# Side-chain substitutions in an antibody Fv modelled against a LamG domain-containing protein

## The starting interface

The starting design is an antibody Fv that sits across several strands and adjoining loops of a LamG domain-containing protein. Every structure here is predicted, and every binding outcome is inferred from those predictions rather than measured.

Target sequence, possibly a single domain of the protein: MEFWVKKDKIQWNDGLIEVLVNLTSKNKNGSIFIVKDSDNKLKFFHVLLGKGRTNVELDVSDLSSSETHHIAATWSVSKKETALYIDGGKKIAKSKIKY

Starting design: VH: QVQLVQSGAEVKKPGASVKVSCKASGYNFSRSDVSWVRQAPGQGLEWMGVIKSDGSTNYAQKLQGRVTMTTDTSTSTAYMELRSLRSDDTAVYYCARDSRTALDVWGQGTTVTVSS VL: DIQMTQSPSSLSASVGDRVTITCRASEDIRYRLSWYQQKPGKAPKLLIYAAFPSHTGVPSRFSGSGSGTDFTLTISSLQPEDFATYYCQQNNKGITFGQGTKLEIK

The predicted pose of the binder on its target:
């Protein structure tokens, strides 16, 4: 999945929690979150009901709030990998799925 | 580093007022809201209201007309004033940084005792 | 006002047990639920926000689940330091806390 955060919509270094994306399936079996946490990291959470959850994170405290940024998040059961990309891969984090 | 430090304990008589201060440090005070929460002895948490970064307020219905919340951005300090005190206002009063998602930083609490 | 009802009001458990605490909202609050831990004489501490994400520094044994009206906090392997009272809190419309769940360690 991917989206743009337009300039001046968020302060990346203010230590405040912001929920950028929450998508929950119709049957409520799965949810995804993309959040800026109080540690000024962008975190991608993937949650399956009854199975578990996984996350990947990037430090975003240095992103300019006056610029538009591109966020991409990927999740693959077959590759057992979650990933988070900022600005076409200028920042990348990957994590192994553990459920 | 992010911290909320509250004013000291208060003892008041019924009918009086109390004003509790909450000084913030380590973050941009002007961009966050402040919620106030109280807890009577042996009881649960009770939300009192919020003062938002734009100066607007939203108070718990139970306290409408008795509570005033203000901020002073030049000192990074929030204030909660509770008027017409009663014995059942005896509680610990907390301030908390309200990120509009959660109350993620809490002050140490201020004990207010209302007794005749 | 949105009413938040926790269950149970208290429980006792042994170190190593899996503990589940539930919270029910009187109307749909989507994901707008937080969990707090409070030890005697201390301010509450944020554990979980937005139903699932863990706050920074919270041990991985704490997890949140649910959406809509029914939410749970799970401690997968209870530790001695987990003796506390736990509160849920909604912020979908104003703020309302549950009445609390007191967890006692045997």
């Amino acid at each position: 999945m991917e989206f743009w955060v337009k300039k001046d919509k968020i302060q990346w270094n203010d230590g405040l929690i912001e929920v950028l994306v929450n998508l929950t399936s119709k049957n409520k079996n799965g949810s995804i979150f993309i959040v800026k946490d109080s540690d000024n990291k962008l975190k991608f959470f993937h949650v399956l009901l009854g199975k578990g959850r996984t996350n990947v994170e990037l430090d975003v405290s240095d992103l300019s709030s006056s610029e538009t940024h591109h966020i991409a998040a990927t999740w693959s059961v077959s590759k057992k990998e979650t990933a988070l990309y900022i600005d076409g891969g200028k920042k990348i984090a990957k994590s192994k799925i553990k459920y | 580093q992010v911290q909320l430090v509250q004013s000291g304990a208060e003892v008041k008589k019924p009918g009086a007022s109390v004003k509790v201060s909450c000084k913030a440090s380590g973050y941009n005070f002007s961009r966050s809201d402040v919620s106030w929460v109280r807890q009577a002895p042996g009881q649960g948490l009770e939300w009192m209201g919020v003062i938002k970064s734009d100066g607007s307020t939203n108070y718990a219905q139970k306290l409408q007309g008795r509570v005033t919340m203000t901020t002073d951005t030049s000192t990074s300090t929030a204030y909660m004033e509770l008027r017409s005190l009663r014995s059942d206002d005896t509680a610990v009063y907390y301030c908390a940084r309200d990120s509009r998602t959660a109350l993620d930083v809490w002050g140490q609490g201020t004990t207010v005792t209302v007794s005749s | 006002d949105i009413q938040m009802t926790q269950s149970p009001s208290s429980l006792s458990a042994s170190v190593g047990d899996r503990v589940t605490i539930t919270c029910r909202a009187s109307e749909d609050i989507r994901y707008r639920l937080s969990w707090y831990q409070q030890k005697p004489g201390k301010a509450p501490k944020l554990l979980i926000y937005a139903a699932f994400p863990s706050h920074t520094g919270v041990p991985s044994r704490f997890s949140g689940s649910g959406s809509g009206t029914d939410f749970t906090l799970t401690i997968s392997s209870l530790q001695p330091e987990d003796f506390a009272t736990y509160y849920c809190q909604q912020n979908n419309k104003g703020i309302t806390f549950g009445q609390g769940t007191k967890l006692e360690i045997k």

Binder residues are marked HC (heavy chain) or LC (light chain), and unmarked residues belong to the target. Numbering is sequential along each chain and follows no antibody scheme.

The light chain covers a largely hydrophobic face of the strands. LC Y31 in CDR-L1 lies against V19, N22 and F33, while in CDR-L2, LC F52 meets F33 and V47 and LC P53 meets F33 and F45. Framework residue LC Y49 rests on I17, V35 and D37. Hydrogen bonds join LC Y49 to D37, LC H55 to S38, LC T56 to D39, and the LC F52 backbone to R53.

The heavy chain holds the loop from D14 to I17. In CDR-H1, HC R31 touches Q11 and forms a salt bridge with D14, and HC S32 contacts L16. In CDR-H3, HC R97 and HC T101 hydrogen-bond to the backbone of G15 and I17, respectively, and HC D104 lies against I17.

Each candidate is built on the current lead, the best design so far, and compared with it.

## The strand face and its margins

LC P53T makes predicted binding much weaker. The proline lies against F33 and F45, and the threonine variant cannot be placed reliably. Proline's compact nonpolar ring and restricted backbone plausibly suit this aromatic patch.

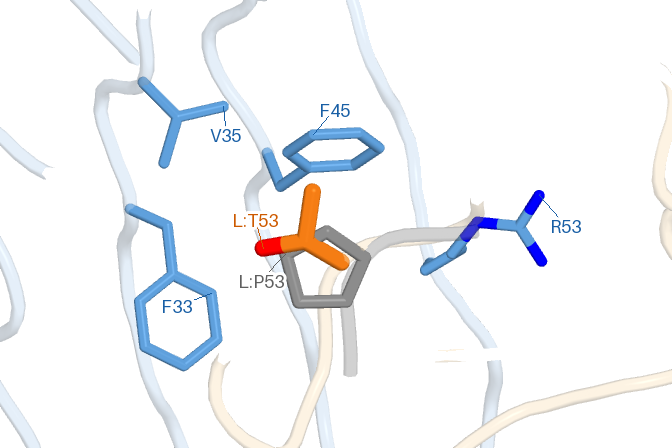
LC P53T near target F33, V35 and F45, with the old side chain gray, the new one orange and target residues blue. Here and below, any dashes link polar atoms that lie close in one sampled model; the text goes by what most predictions agree on, which may be fewer bonds.

LC Y49H is disfavored by the calculation. Tyrosine spans I17 and V35 while hydrogen-bonding to D37. The shorter, more polar histidine may be unable to do both, although no dependable pose is available to confirm this.

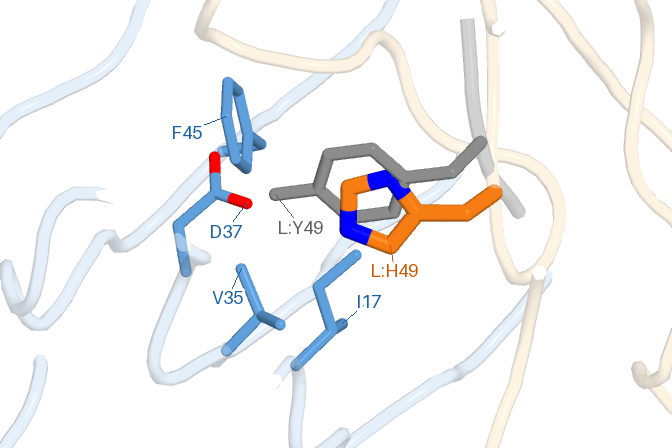
LC Y49H beside target I17, V35 and D37.

HC T101V with LC H55Y leaves predicted binding about the same. HC V101 gives up the hydrogen bond to the I17 backbone and touches both I17 and V19, while LC Y55 exchanges the bond to S38 for contact with I17. Added nonpolar contact may offset the lost polar bonds. Neither substitution is kept.

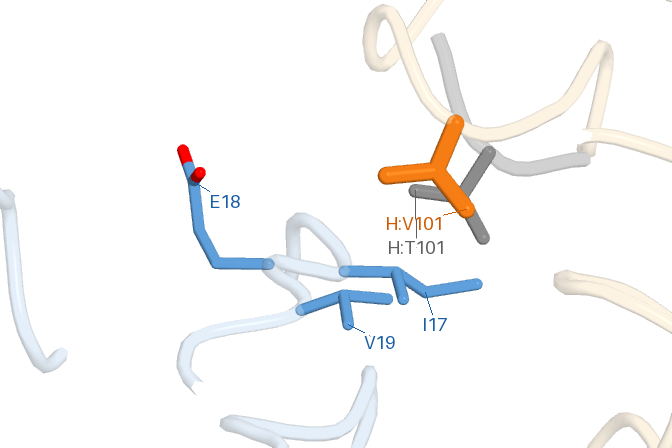
HC T101V beside target I17, E18 and V19.

LC Y31L gives a poorer predicted binder. Tyrosine covers V19, N22 and F33, whereas the leucine variant has no well-defined placement. A purely nonpolar side chain may be a poor partner for the N22 amide.

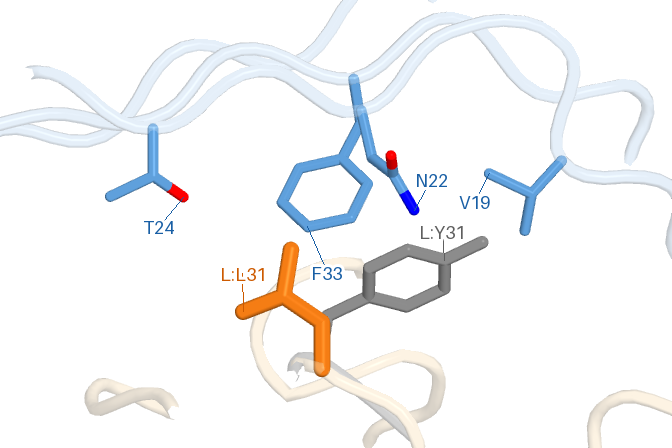
LC Y31L near target V19, N22 and F33.

With HC D104Y and LC Y31G together, the modelled interface deteriorates. The original residues contact I17 and the patch around N22, respectively, but the new contacts are uncertain. Glycine removes a contacting side chain and may loosen CDR-L1, though either substitution could be responsible.

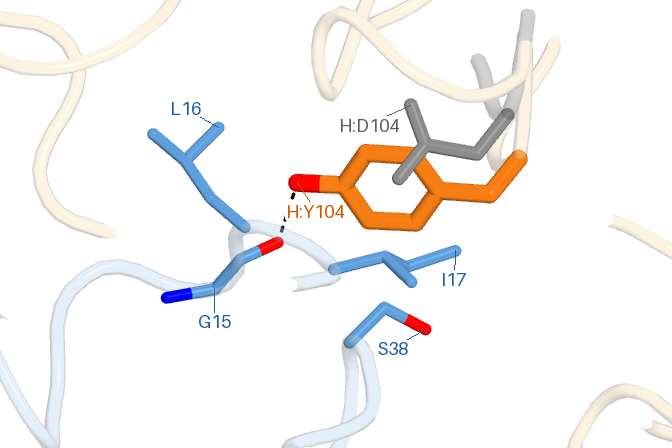
HC D104Y near target L16, I17 and S38.

LC Y31T is favored by the calculation and gives the new current lead. Threonine replaces the broad contact with V19, N22 and F33 by a hydrogen bond to N22, and the LC T56 backbone gains a bond to D37. Given the leucine result, a well-placed polar group appears to matter more here than hydrophobic bulk.

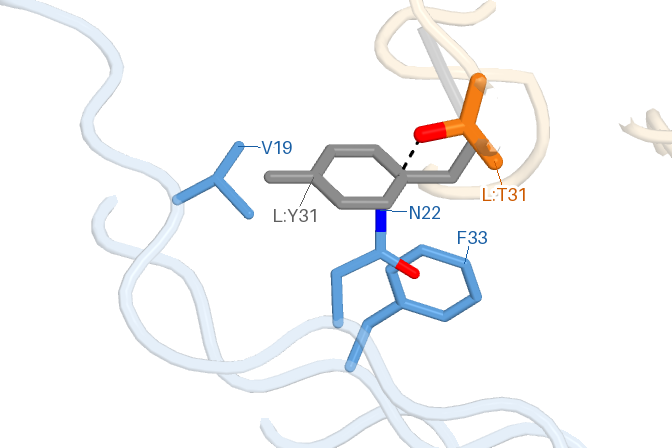
LC Y31T near target V19, N22 and F33.

## CDR-H3 and CDR-L2

HC S99Q is predicted to impair binding severely. This CDR-H3 serine only grazes I17, and the glutamine variant finds no reliable pose. The longer side chain may be hard to accommodate beside the target loop.

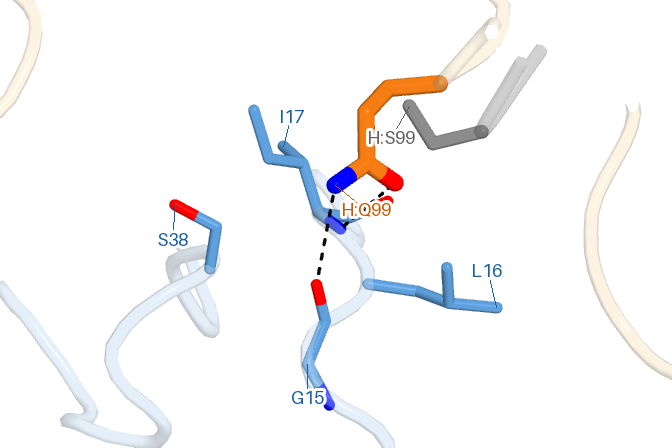
HC S99Q beside target G15, L16 and I17.

LC F52V makes predicted binding stronger and joins LC Y31T in the current lead. Valine keeps the contact with F33, loses that with V47, and makes a backbone hydrogen bond to R53, seen in the starting design but not in the preceding lead. A smaller, β-branched residue may help the backbone settle against the target strand.

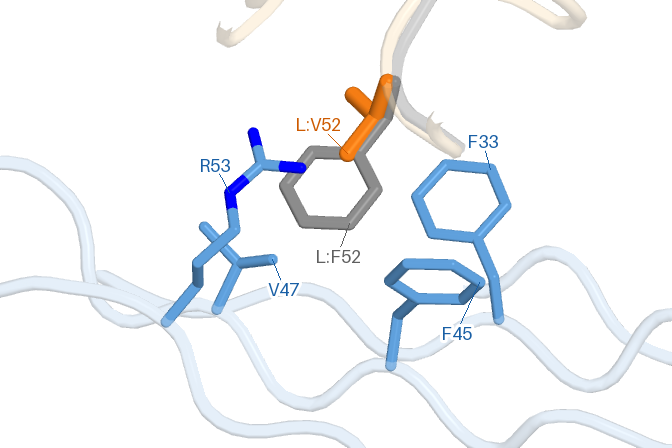
LC F52V among target F33, V47 and R53.

LC P53R with LC T56N is strongly disfavored by the calculation. LC R53 retains contact with F45 but leaves F33 and brings its positive charge close to target K43. LC N56 loses the hydrogen bonds to D37 and D39, bonding through its backbone to S38 instead. The pose shifts, and LC V52 also leaves F33. Charge repulsion and lost packing are plausible causes, but the substitutions are not separated.

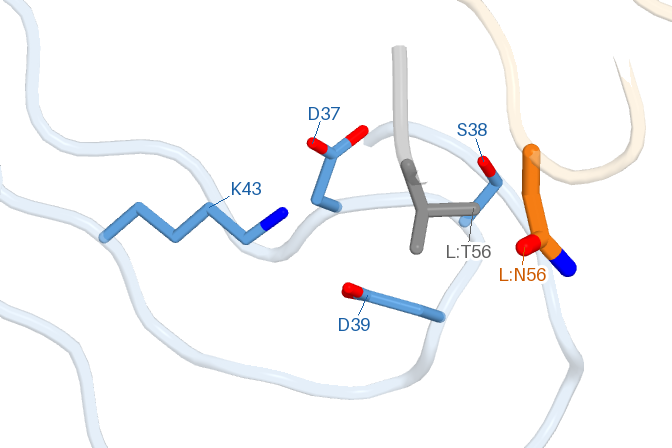
LC T56N beside target D37, S38, D39 and K43.

HC D104L with LC V52A yields a poorer predicted binder. HC L104 adds L16 and S38 to the existing I17 contact, and LC A52 preserves the interactions with F33 and R53. Other contacts rearrange, with some gains but also the loss of the LC G64 backbone bond to R53 and the HC S32 contact with L16. The contacts give no clear explanation for the decline.

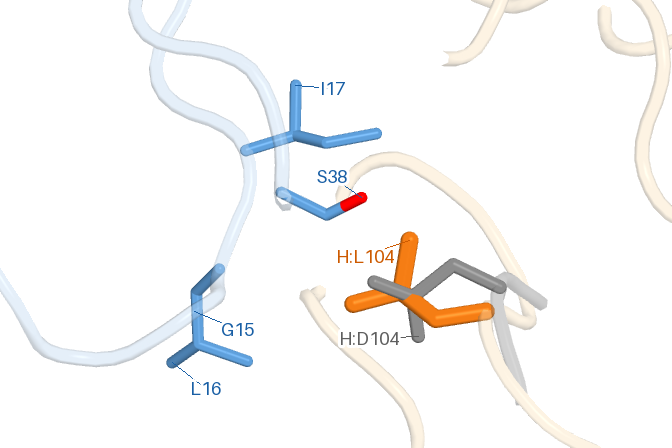
HC D104L near target L16, I17 and S38.

With HC S99F, predicted binding is much weaker. Serine's light touch on I17 gives way to a complex that cannot be modelled with confidence. Since polar glutamine and aromatic phenylalanine fare alike, size is a likelier problem than polarity.

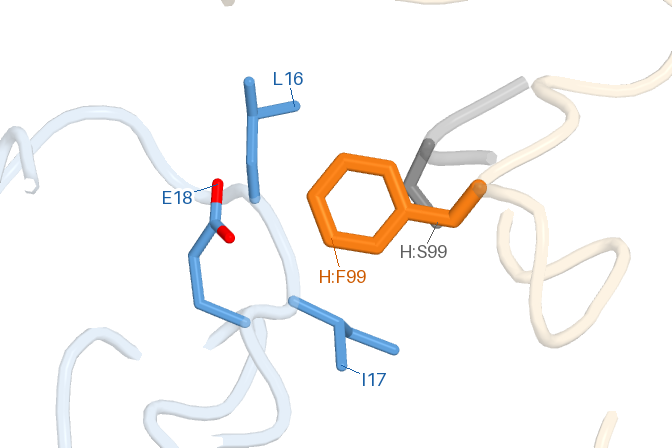
HC S99F beside target L16, I17 and E18.

LC P53I with LC H55L makes the modelled interface deteriorate sharply. LC I53 still meets F33 and F45, while LC L55 trades the S38 hydrogen bond for contact with I17. The binder moves on the target, and HC R97 loses its bond to the G15 backbone. Hydrophobic contact alone appears insufficient to hold CDR-L2 in place, although the cost cannot be assigned to either substitution.

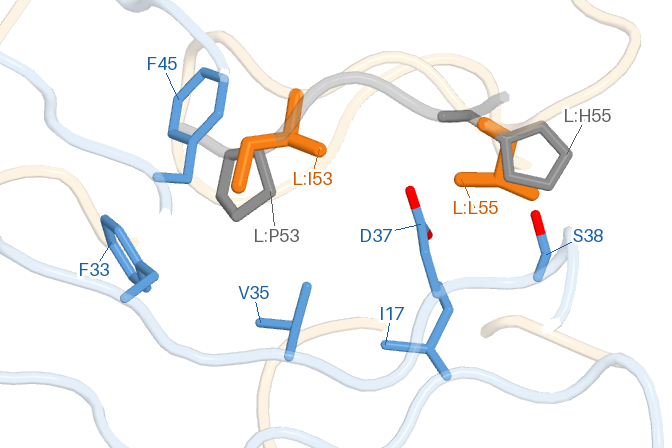
LC P53I and LC H55L near target I17, F33, S38 and F45.

HC S99Q, now tried on the lead carrying LC V52, is again strongly disfavored by the calculation. This time a pose emerges, with glutamine lying against L16 and I17 and hydrogen-bonding to the backbone of G15 and I17. However, HC S32 loses L16, HC T101 loses its packing against I17, and LC G64 loses its bond to R53. The local gains seem to come at the expense of the surrounding fit.

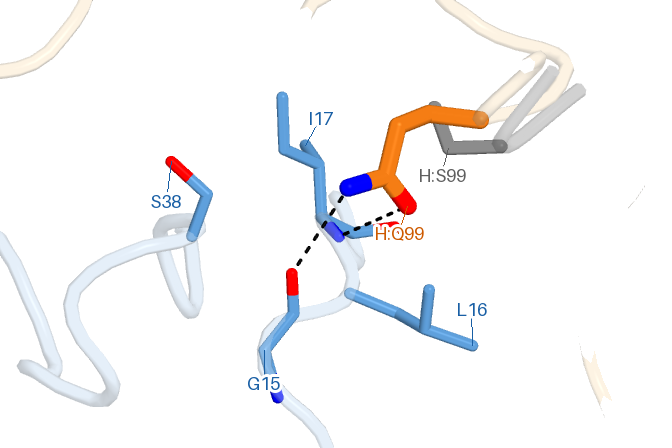
HC S99Q with target G15, L16, I17 and S38.

## The target loops around L16 and D37

HC R31L with HC D104F gives a better predicted binder, and both substitutions enter the current lead. HC L31 gives up the Q11 contact and the D14 salt bridge, only brushing D14 and L16. HC F104 reaches L16 and S38 as well as I17. Nearby, HC R97 leaves G15 and L16 to bond with the D14 backbone, and HC S99 settles against I17. An aromatic ring plausibly suits the nonpolar L16 and I17 better than aspartate does, but this candidate does not isolate that effect.

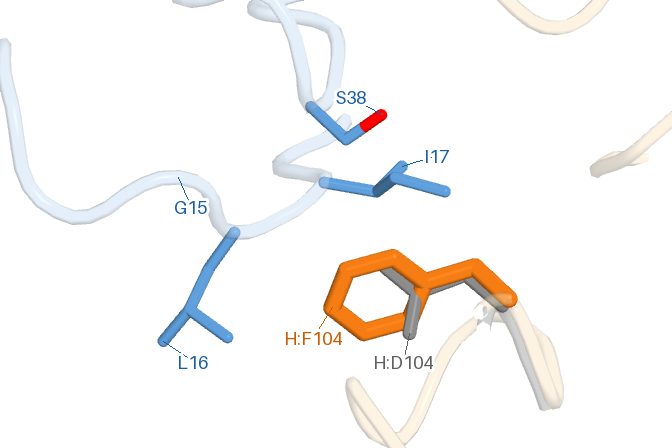
HC D104F near target L16, I17 and S38.

LC S54T has no appreciable effect on predicted binding and is not retained. Both serine and threonine make only marginal contact with D37 and F45, so the extra methyl group in CDR-L2 appears to add little.

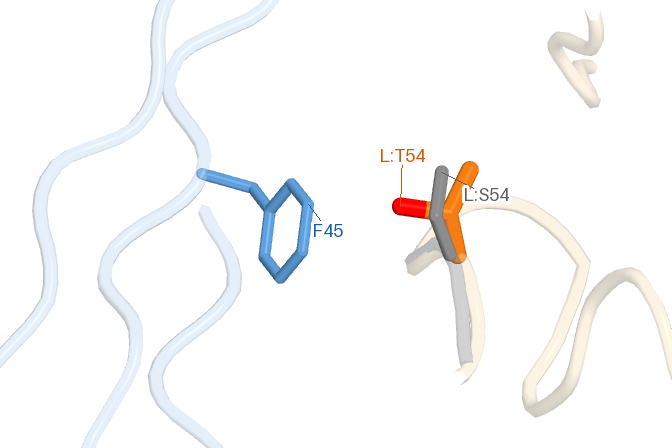
LC S54T beside target F45.

LC Y49I with LC T56G is predicted to impair binding greatly. LC I49 keeps I17 but loses V35 and D37, including the hydrogen bond. LC G56 keeps its backbone bond to D37 but no longer engages D39. The pose changes, and LC P53 separates from F33. Each substitution removes a hydroxyl next to a target aspartate, so both may contribute.

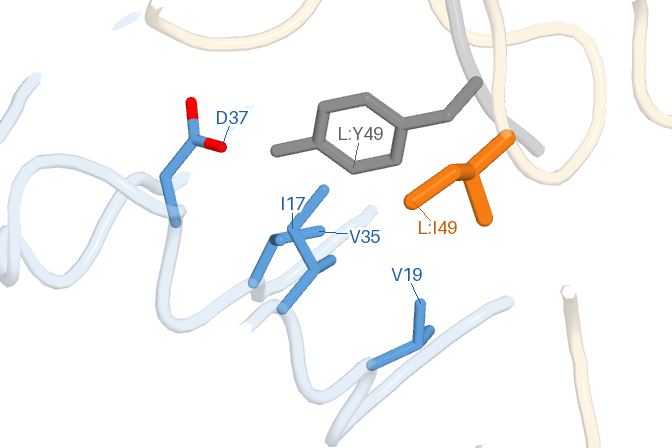
LC Y49I near target I17, V35 and D37.

HC S99Q, introduced into the lead carrying HC L31 and HC F104, gives a far poorer predicted binder. Serine now sits directly against I17, and the glutamine variant has no trustworthy placement. The result again suggests limited room at this position.

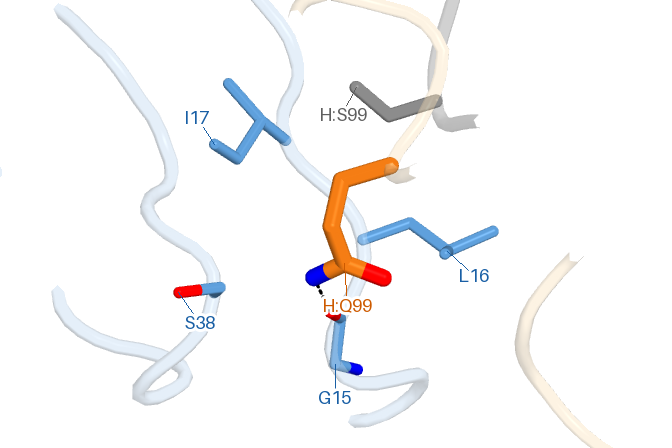
HC S99Q near target G15, L16 and I17.

HC L31R with LC K93S leaves predicted binding essentially unchanged, and the current lead stands. The restored arginine only skims Q11 and L16 and does not recover the D14 salt bridge. LC position 93, in CDR-L3, has no persistent target contact with either side chain. This suggests that HC D104F supplies most of the earlier gain, although the accompanying LC substitution prevents a clean test.

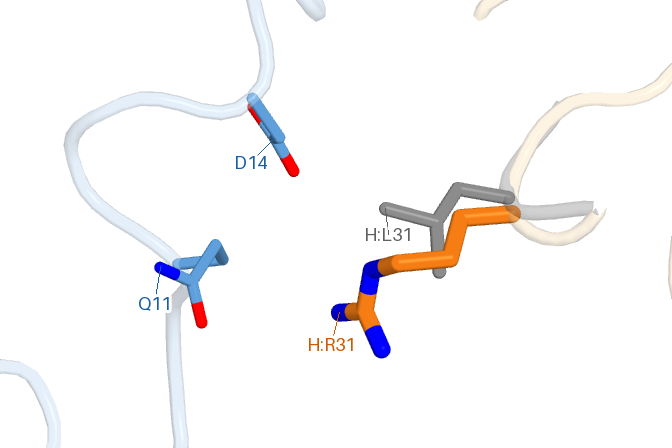
HC L31R near target Q11 and D14.

## The whole interface

The best design carries LC Y31T, LC F52V, HC R31L and HC D104F. Its predicted binding is much stronger than that of the starting design, and its interface is modelled with confidence.

Final design: VH: QVQLVQSGAEVKKPGASVKVSCKASGYNFSLSDVSWVRQAPGQGLEWMGVIKSDGSTNYAQKLQGRVTMTTDTSTSTAYMELRSLRSDDTAVYYCARDSRTALFVWGQGTTVTVSS VL: DIQMTQSPSSLSASVGDRVTITCRASEDIRTRLSWYQQKPGKAPKLLIYAAVPSHTGVPSRFSGSGSGTDFTLTISSLQPEDFATYYCQQNNKGITFGQGTKLEIK

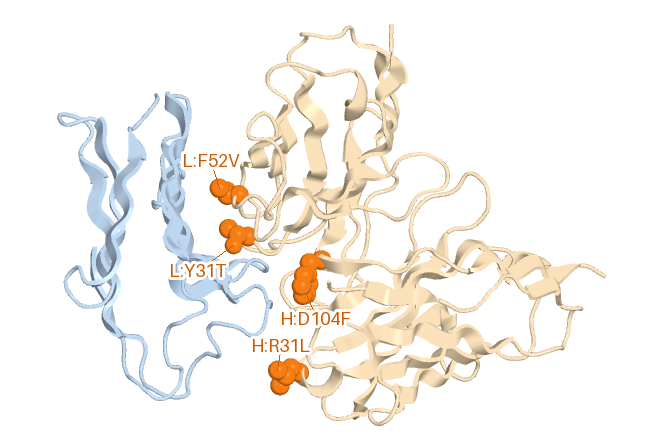
The whole final complex, with the target pale blue, the binder pale orange and side chains that differ from the start as orange spheres.

On the strand face, the predictions favor compact nonpolar residues: valine at LC 52 against F33, and proline at LC 53 against F33, V35 and F45. Around this patch they favor hydrogen-bonding side chains, with threonine at LC 31 for N22 and tyrosine at LC 49 for D37, its ring also covering I17 and V35. The best design keeps LC H55 and LC T56 bonded to S38 and D39, though neither is varied alone. Framework backbone bonds from LC G64 to R53 and from LC S67 to K28 extend the light-chain interface.

At the loop from D14 to I17, the predictions favor a small serine at HC 99 and, on evidence from paired substitutions, phenylalanine at HC 104, supported by HC R97 and HC T101. HC 31 appears to accept either leucine or arginine. The calculation disfavors glutamine or phenylalanine at HC 99, leucine at LC 31, and every candidate that replaces LC Y49 or LC P53, including one that puts a positive charge near K43. Extra contacts at one position do not ensure stronger predicted binding when the surrounding fit is disturbed.